Biochemist: The target is a DUF1707 domain-containing protein from Actinomycetes: MAAADATGKPHKAVTEGSDPPGSPALRASDADRDRVVELLRAAVADGRLDPVEFDERLDAALATRTIDALTPLITDLIAVAGGDGALALPFAETPAEPAAELLTINERHGSVRRDGRWTLPYRLALRTAWCDVLLDMTSAVRSAPELVIELRVRGGNVELVLAPGMVVDANELSVRHSMVAISRDAGDNTPETLRVRLVGRMRHGRLDARWQAPRR

The starting binder is: SFRELNREEILEVFKEVYGDPELLDYVKKLAKKVKRAYFVQKKSPSGIIYTFQIFNMEDGSVQVAQDTEKVQ

In silico complex, binder last:
């Protein structure tokens, strides 16, 4: 390994400055950086980052070439997996297979509505084009601690209505030409009873998540 | 780049996102509810361009518009 200084000379590449003694760093792919960008976008959309901090972390994320340098930019934004303190880092590309129950919704140019005492699946595949979608989970029957909503949405609106104790994790959702609005009750101290994890993609759409107390 | 959007720019982004002339009055009202707005654009090492507009709304919510041009 060459012990090269980090000179910063842009027109003459000194052989990369010597890495610190110790572990080699895994290189970040474009997909790894994109996942970090999506996490940062979700955090600014739900108010965990302000725009200046978002800009700073985005700069750092897009300037780095290693996974080790990406991790500190998101550690305070991601859930701890299991109960052993391990972080659920976005760099593992293996999708978790959900439990057996799957609800699939396909609709074009229409309305999709789920409200009242409907039973939440383990996974909901939402495949819509130019629809008005309402998923009101405030009185829904919860069958597991997590609901995965896989979006394949083109156009239209998706509104999620949640009860206290439900959290939305949009960190793995890819969006293009879309608007995302996630309202958060700053005073909500309710223990988490359901995690709604949004994955997949949306284009030309509008996603809104809001909280309200359950009704009978 | 990183900069704050002025009122004319805020309205133009909302008009472009909604893209429907019948919604113009709604879009004008929505744009007036923006407290402050920011434009962020960055380029990855491989040339992917990420563009964001961040709207801090008067009610405390945040809306984010995004456009990403990914390298094939």
């Amino acid at each position: 390994m060459a012990a090269a200084d980090a000179t910063g000379k842009p027109h003459k590449a000194v052989t990369e400055g010597s890495d610190p003694p110790g572990s080699p760093a895994l290189r970040a792919s474009d997909a790894d950086r994109d996942r970090v960008v999506e996490l940062l976008r979700a955090a600014v959309a739900d108010g965990r980052l302000d725009p200046v901090e978002f800009d700073e972390r985005l700069d750092a994320a897009l300037a780095t070439r290693t996974i080790d340098a990406l991790t500190p930019l998101i550690t305070d934004l991601i859930a701890v997996a299991g109960g052993d303190g391990a972080l659920a880092l976005p760099f593992a590309e293996t999708p978790a297979e959900p439990a057996a129950e799957l609800l699939t919704i396909n609709e074009r140019h229409g309305s999709v509505r789920r409200d009242g005492r409907w039973t939440l699946p383990y996974r909901l595949a939402l495949r819509t084009a130019w629809c008005d979608v309402l998923l009101d989970m405030t009185s829904a029957v919860r069958s597991a601690p997590e609901l995965v909503i896989e979006l394949r949405v083109r156009g239209g609106n998706v509104e999620l209505v949640l009860a206290p104790g439900m959290v939305v994790d949009a960190n793995e959702l890819s969006v293009r030409h879309s608007m995302v609005a996630i309202s958060r009750d700053a005073g909500d101290n309710t223990p988490e009873t359901l995690r709604v994890r949004l994955v997949g993609r949306m284009r030309h759409g509008r996603l809104d998540a809001r909280w309200q107390a359950p009704r009978r | 780049s990183f900069r704050e959007l002025n009122r004319e720019e805020i309205l133009e982004v909302f008009k472009e996102v909604y893209g429907d002339p019948e919604l113009l009055d709604y879009v004008k009202k929505l744009a007036k509810k923006v407290k402050r707005a920011y434009f962020v654009q960055k380029k990855s090492p491989s040339g992917i361009i990420y563009t964001f507009q961040i709207f801090n709304m008067e009610d405390g919510s945040v809306q984010v518009a995004q456009d990403t041009e990914k390298v094939q």

Structural biologist: All the structures and binding effects here are computed predictions, not measurements.

Biochemist: Is the F52V/V64Y variant predicted to be a poorer binder than the starting template?

Structural biologist: Yes, poorer. In the template, binder Phe52 lies against target Val37, Arg41, Phe54 and Leu58, while Val64, on the next strand, meets target Arg41, Val44 and Ala45. The variant has no reliable pose. Shrinking one side chain may leave a gap and enlarging the other may cause crowding.

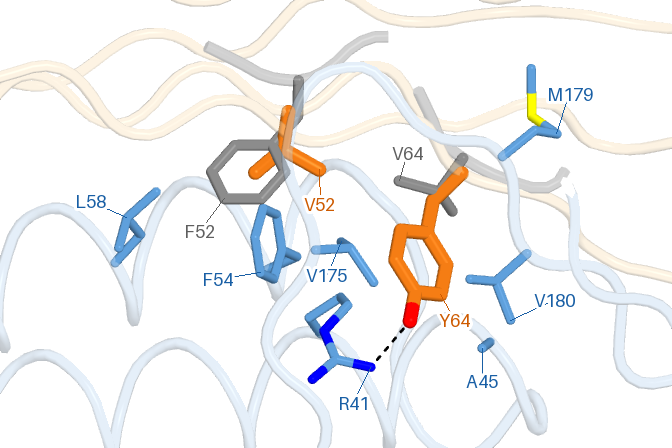
F52V/V64Y near target Arg41, Ala45, Phe54 and Leu58, with old side chains gray, new ones orange and target residues blue. The close-ups each come from a single predicted structure, whose polar contacts are dashed; the text goes by what most predictions agree on, which may be fewer bonds.

Biochemist: What is the predicted verdict on F2W/V64T?

Structural biologist: Strongly detrimental, with no dependable placement. Binder Phe2 normally rests on target Pro51, Val52 and Asp55. Tryptophan adds bulk there, and threonine brings a hydroxyl into Val64's largely nonpolar contact. Either could be responsible.

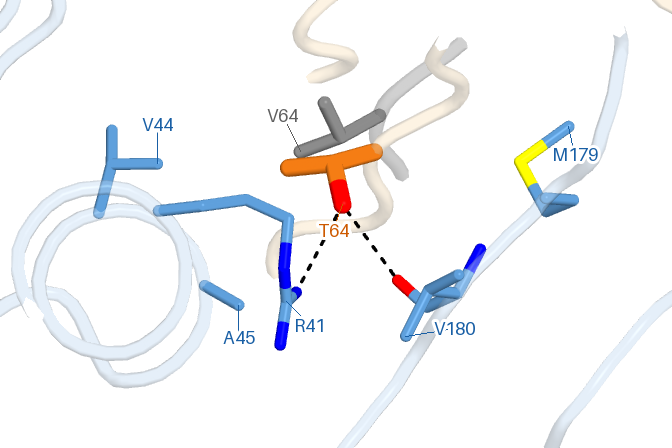
V64T beside target Arg41, Val44 and Ala45.

Biochemist: Does F52E/K70L strengthen the modelled hold on the target?

Structural biologist: No, it gets much weaker, and the pose is uncertain. Glutamate puts a charge where Phe52 filled a hydrophobic patch, which is probably costly, but leucine also removes the charge that pairs binder Lys70 with target Asp34.

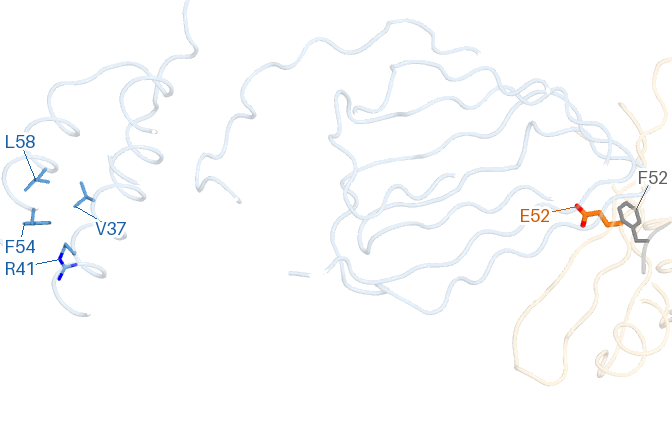
F52E among target Val37, Arg41, Phe54 and Leu58.

Biochemist: Is F52L alone expected to make a poorer binder?

Structural biologist: Yes, and again no convincing pose emerges. Leucine is still hydrophobic, so I infer that this patch needs the size or flat face of the ring.

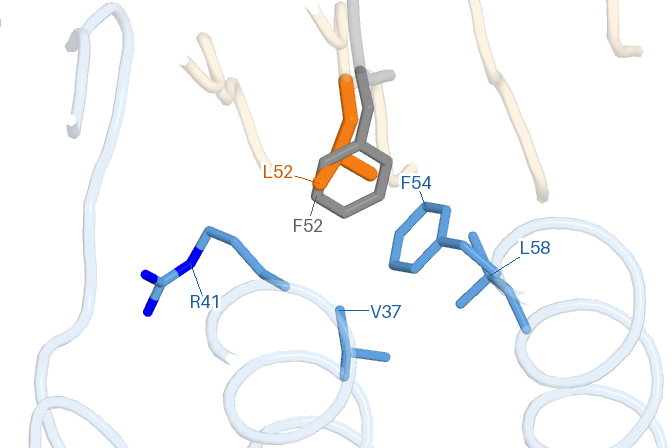
F52L with target Val37, Arg41, Phe54 and Leu58.

Biochemist: And the verdict on S1T/S46E?

Structural biologist: Predicted to be detrimental, without a settled pose. Binder Ser1 only grazes target Asp55, whereas Ser46, in a loop, hydrogen-bonds to target Asp30. Glutamate might repel that aspartate, though the substitutions aren't separated.

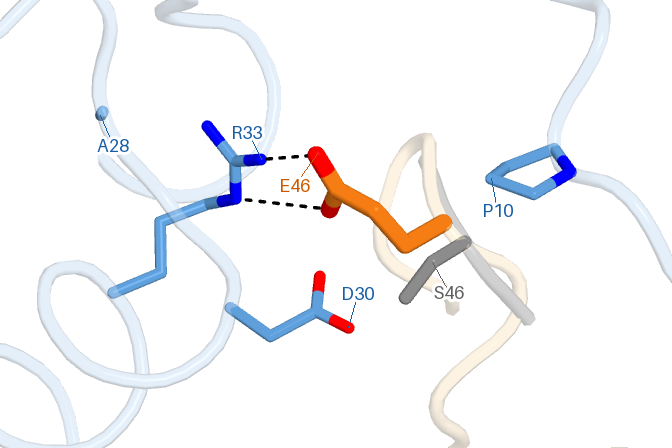
S46E near target Asp30 and Arg33.

Biochemist: Does S46T/K70I strengthen the hold?

Structural biologist: No, predicted binding stays roughly where it was. Binder Thr46 keeps a hydroxyl bonded to target Asp30 and adds some packing. Ile70 gives up the salt bridge to target Asp34, so that bridge is either dispensable here or compensated. The template stays.

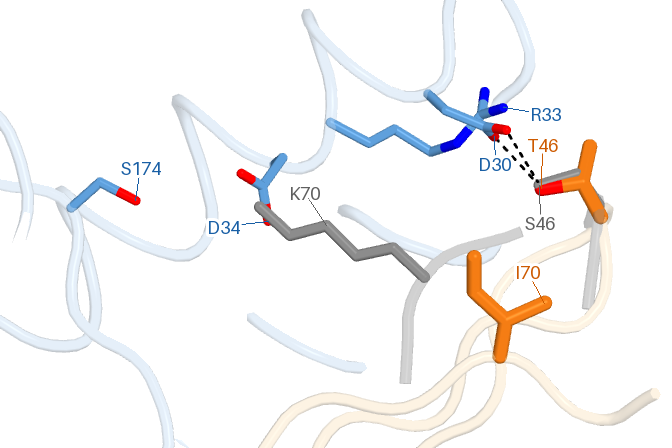
S46T/K70I with target Asp30, Arg33 and Asp34.

Biochemist: Is the P45V variant a poorer binder?

Structural biologist: No, it is predicted to be better and becomes the template. Binder Pro45 leaned on target Arg33. Valine contacts target Ala63 and Arg65 and makes a backbone hydrogen bond with Leu62, which binder Ser44 now touches too. Proline has no amide hydrogen to donate, so replacing it plausibly lets this loop fasten onto the end of the target helix.

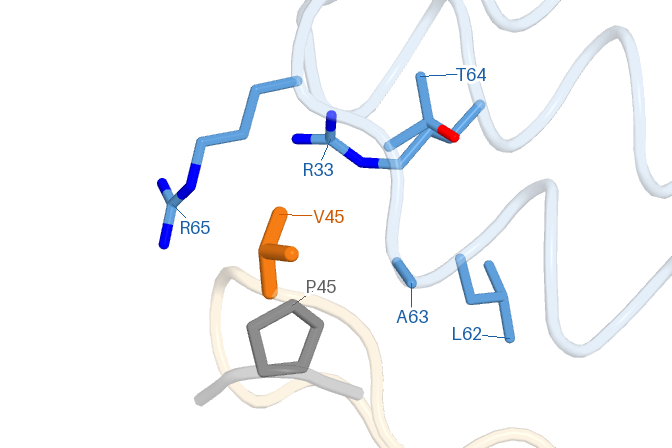
P45V alongside target Arg33, Leu62, Ala63 and Arg65.

Biochemist: The verdict on V64L?

Structural biologist: Detrimental in the prediction. The backbone hydrogen bond with target Val180 survives, but the side chain trades target Ala45 for Arg41. Compact valine, which also favors strands, seems to fit better.

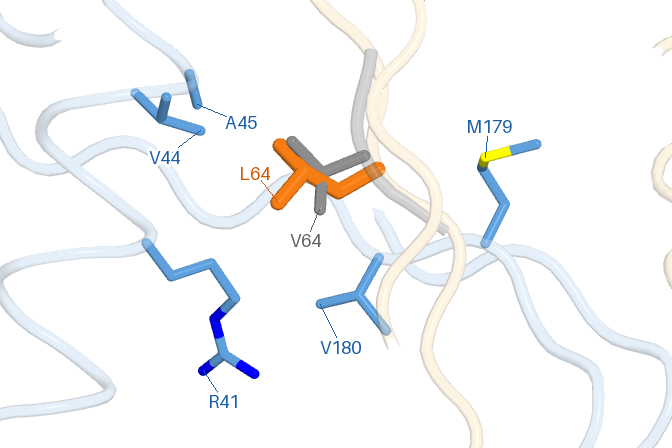
V64L near target Arg41, Ala45 and Val180.

Biochemist: Does K42R strengthen the hold?

Structural biologist: Yes, predicted binding strengthens, and the template takes on Arg42. Like lysine, this strand residue forms salt bridges with target Asp55 and Asp59 and lies against Leu58, although it leaves Leu62. Binder Val40 also gains contact with target Asp55. Arginine's broad guanidinium group may span the two carboxylates better.

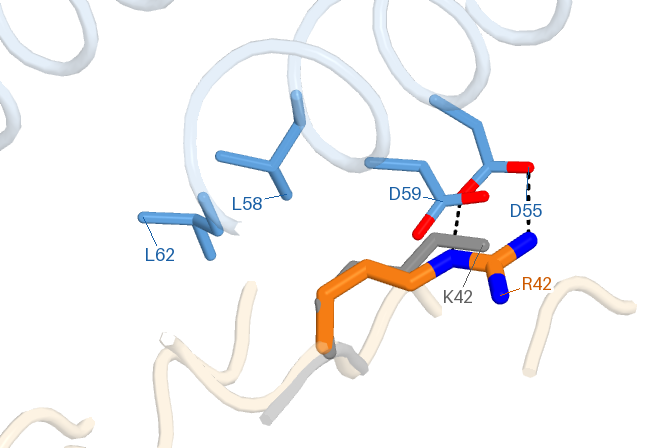
K42R with target Asp55, Leu58 and Asp59.

Biochemist: Is the Y38F variant a poorer binder?

Structural biologist: Yes, it is predicted to be. Either ring on this binder strand sits against target Pro51, so the contacts don't explain why losing the hydroxyl matters.

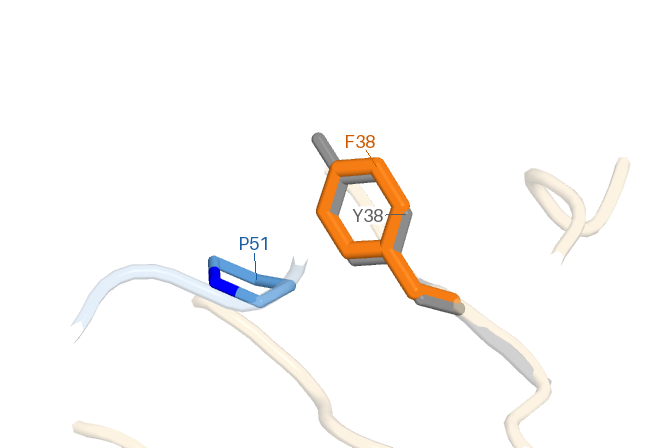
Y38F next to target Pro51.

Biochemist: Your verdict on D20H/K43R?

Structural biologist: Computed to be detrimental. Binder loop position 20 still meets target Trp130, and position 43 still only brushes target Leu62. Binder Lys70 loses a backbone hydrogen bond to target Ser174, but contacts appear elsewhere, leaving no clear cause.

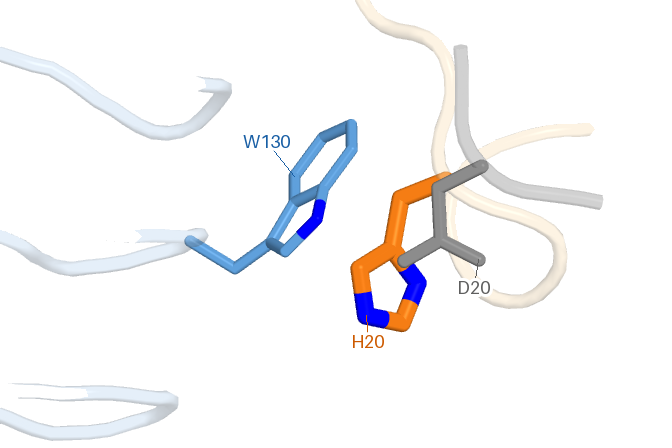
D20H beside target Trp130.

Biochemist: Does A65S strengthen the hold?

Structural biologist: No, modelled binding gets weaker. Serine touches target Met179 as alanine did, while binder Asp20 loses target Trp130. A hydroxyl may suit methionine less well in this pose.

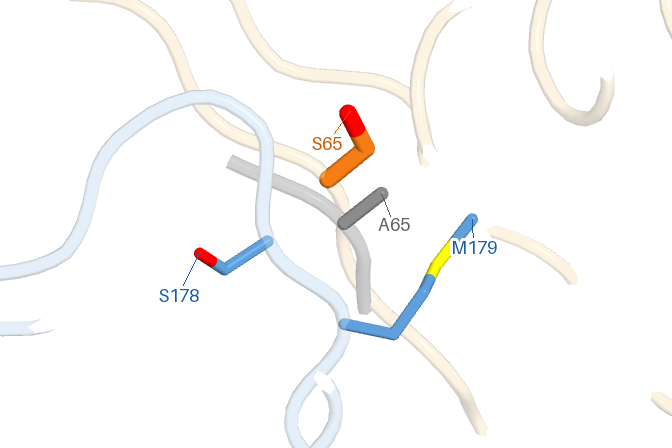
A65S near target Ser178 and Met179.

Biochemist: Is the D20H/K70R variant a poorer binder?

Structural biologist: No, the prediction is an equivalent one, so the template stands. Binder His20 stays on target Trp130. Arg70 keeps lysine's salt bridge to target Asp34 and its bond to the Asn171 backbone, but drops the contacts with Glu172, Leu173 and Ser174.

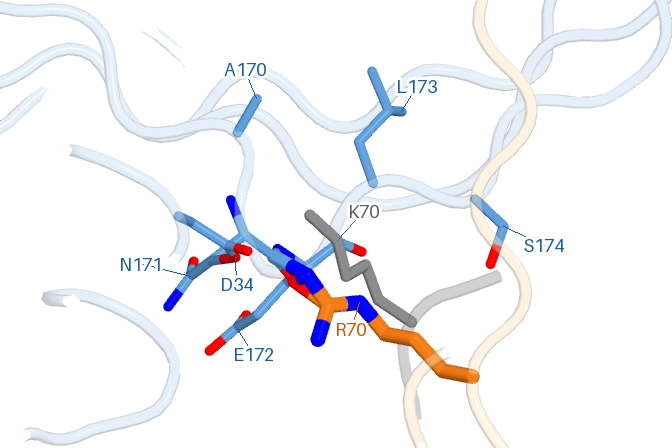
K70R with target Asp34 and the stretch from Ala170 to Ser174.

Biochemist: The verdict on K70R by itself?

Structural biologist: Neutral in the prediction, and it isn't kept. Arginine pairs with both target Asp30 and Asp34 but leaves the segment from Asn171 to Ser174, and binder Glu16 and Val17 lose packing against target His177. Gains and losses may cancel.

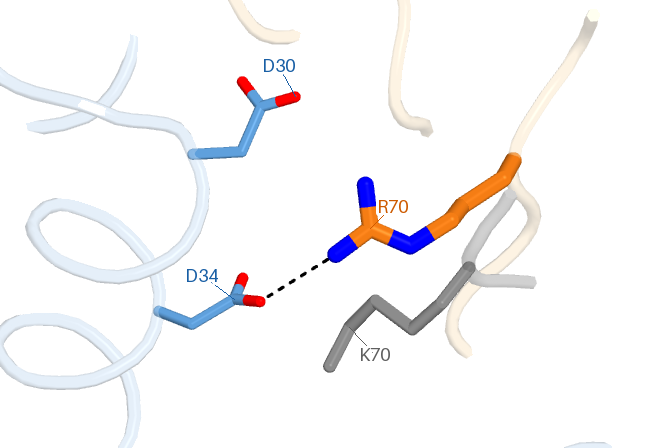
K70R near target Asp30 and Asp34, with the old binder laid onto the new pose.

Biochemist: Does E16S/V45P strengthen the hold?

Structural biologist: No, predicted binding gets far weaker. Serine in the binder's helix loses Glu16's hydrogen bond and packing with target His177. Proline forfeits the backbone bond with target Leu62 and the Ala63 contact. That fits the earlier gain from valine, though both substitutions may contribute.

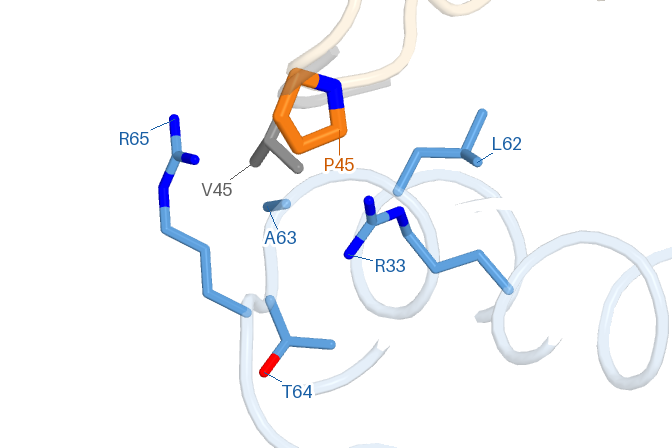
V45P beside target Arg33, Leu62, Ala63 and Arg65.

Biochemist: Is the A65S/K70R variant a poorer binder?

Structural biologist: No, it is predicted to be better, and both substitutions enter the template. The pose shifts: binder Ser65 leaves target Met179, Arg70 keeps only the Asp34 salt bridge, and binder Glu16 lets go of target His177 and His204. Those losses don't explain the gain. Neither substitution helped alone, so the benefit seems to belong to the pair, perhaps through the new seating.

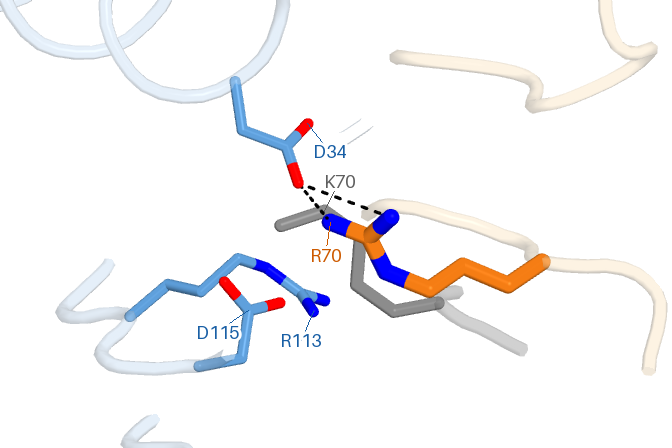
K70R with target Asp34, Arg113 and Asp115, with the old binder laid onto the new pose.

Biochemist: And the verdict on V40L/R70V?

Structural biologist: Strongly detrimental, by prediction. Binder Leu40 meets target Phe54 and Asp55 just as valine did, while Val70 loses the salt bridge to target Asp34. Leucine may crowd the interface, or the bridge may matter more in this pose than when isoleucine was tolerated there.

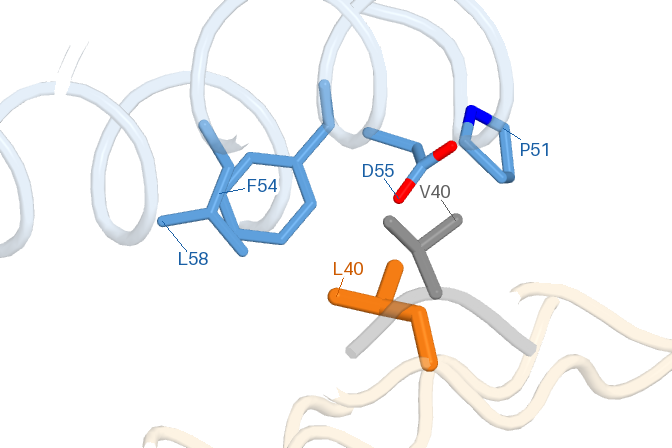
V40L near target Pro51, Phe54, Asp55 and Leu58.

Biochemist: Which design is best overall?

Structural biologist: The one carrying K42R/P45V/A65S/K70R, which has a confidently modelled interface and is predicted to bind far better than the start: SFRELNREEILEVFKEVYGDPELLDYVKKLAKKVKRAYFVQRKSVSGIIYTFQIFNMEDGSVQVSQDTERVQ

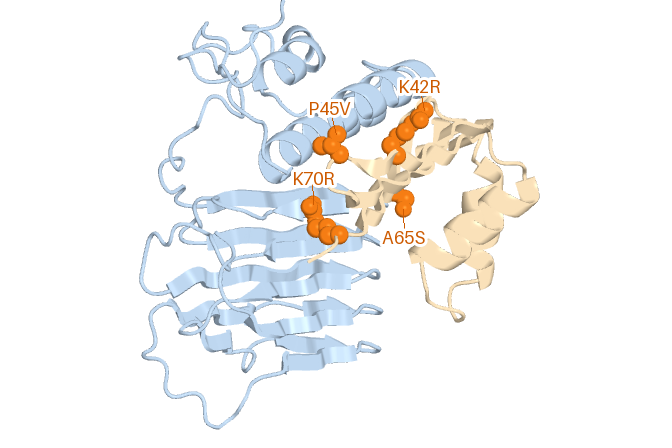
The final complex, with the target pale blue, the binder pale orange and side chains that differ from the start as orange spheres.

Biochemist: So what does this target want from a binder?

Structural biologist: The predictions favor a sheet laid across the target's helices, with a hydrophobic center and polar edges. At the center, binder Phe52 covers target Val37, Arg41, Phe54 and Leu58, flanked by Val40, Ile54 and a compact Val64. Binder Phe2 and Tyr38 cover target Pro51, though only Tyr38 was varied alone.

Around that, the target's acids take complementary partners: Arg42 for Asp55 and Asp59, a small hydroxyl at binder position 46 for Asp30, and Tyr50 and Arg70 for Asp34. Arg70 is favored together with Ser65. Position 45 does better with valine, whose backbone can bond to target Leu62.

Avoid proline at binder position 45, smaller side chains at 52, bulkier ones at 64 and loss of the hydroxyl at 38. On less direct evidence, keep acids away from 46 and 52.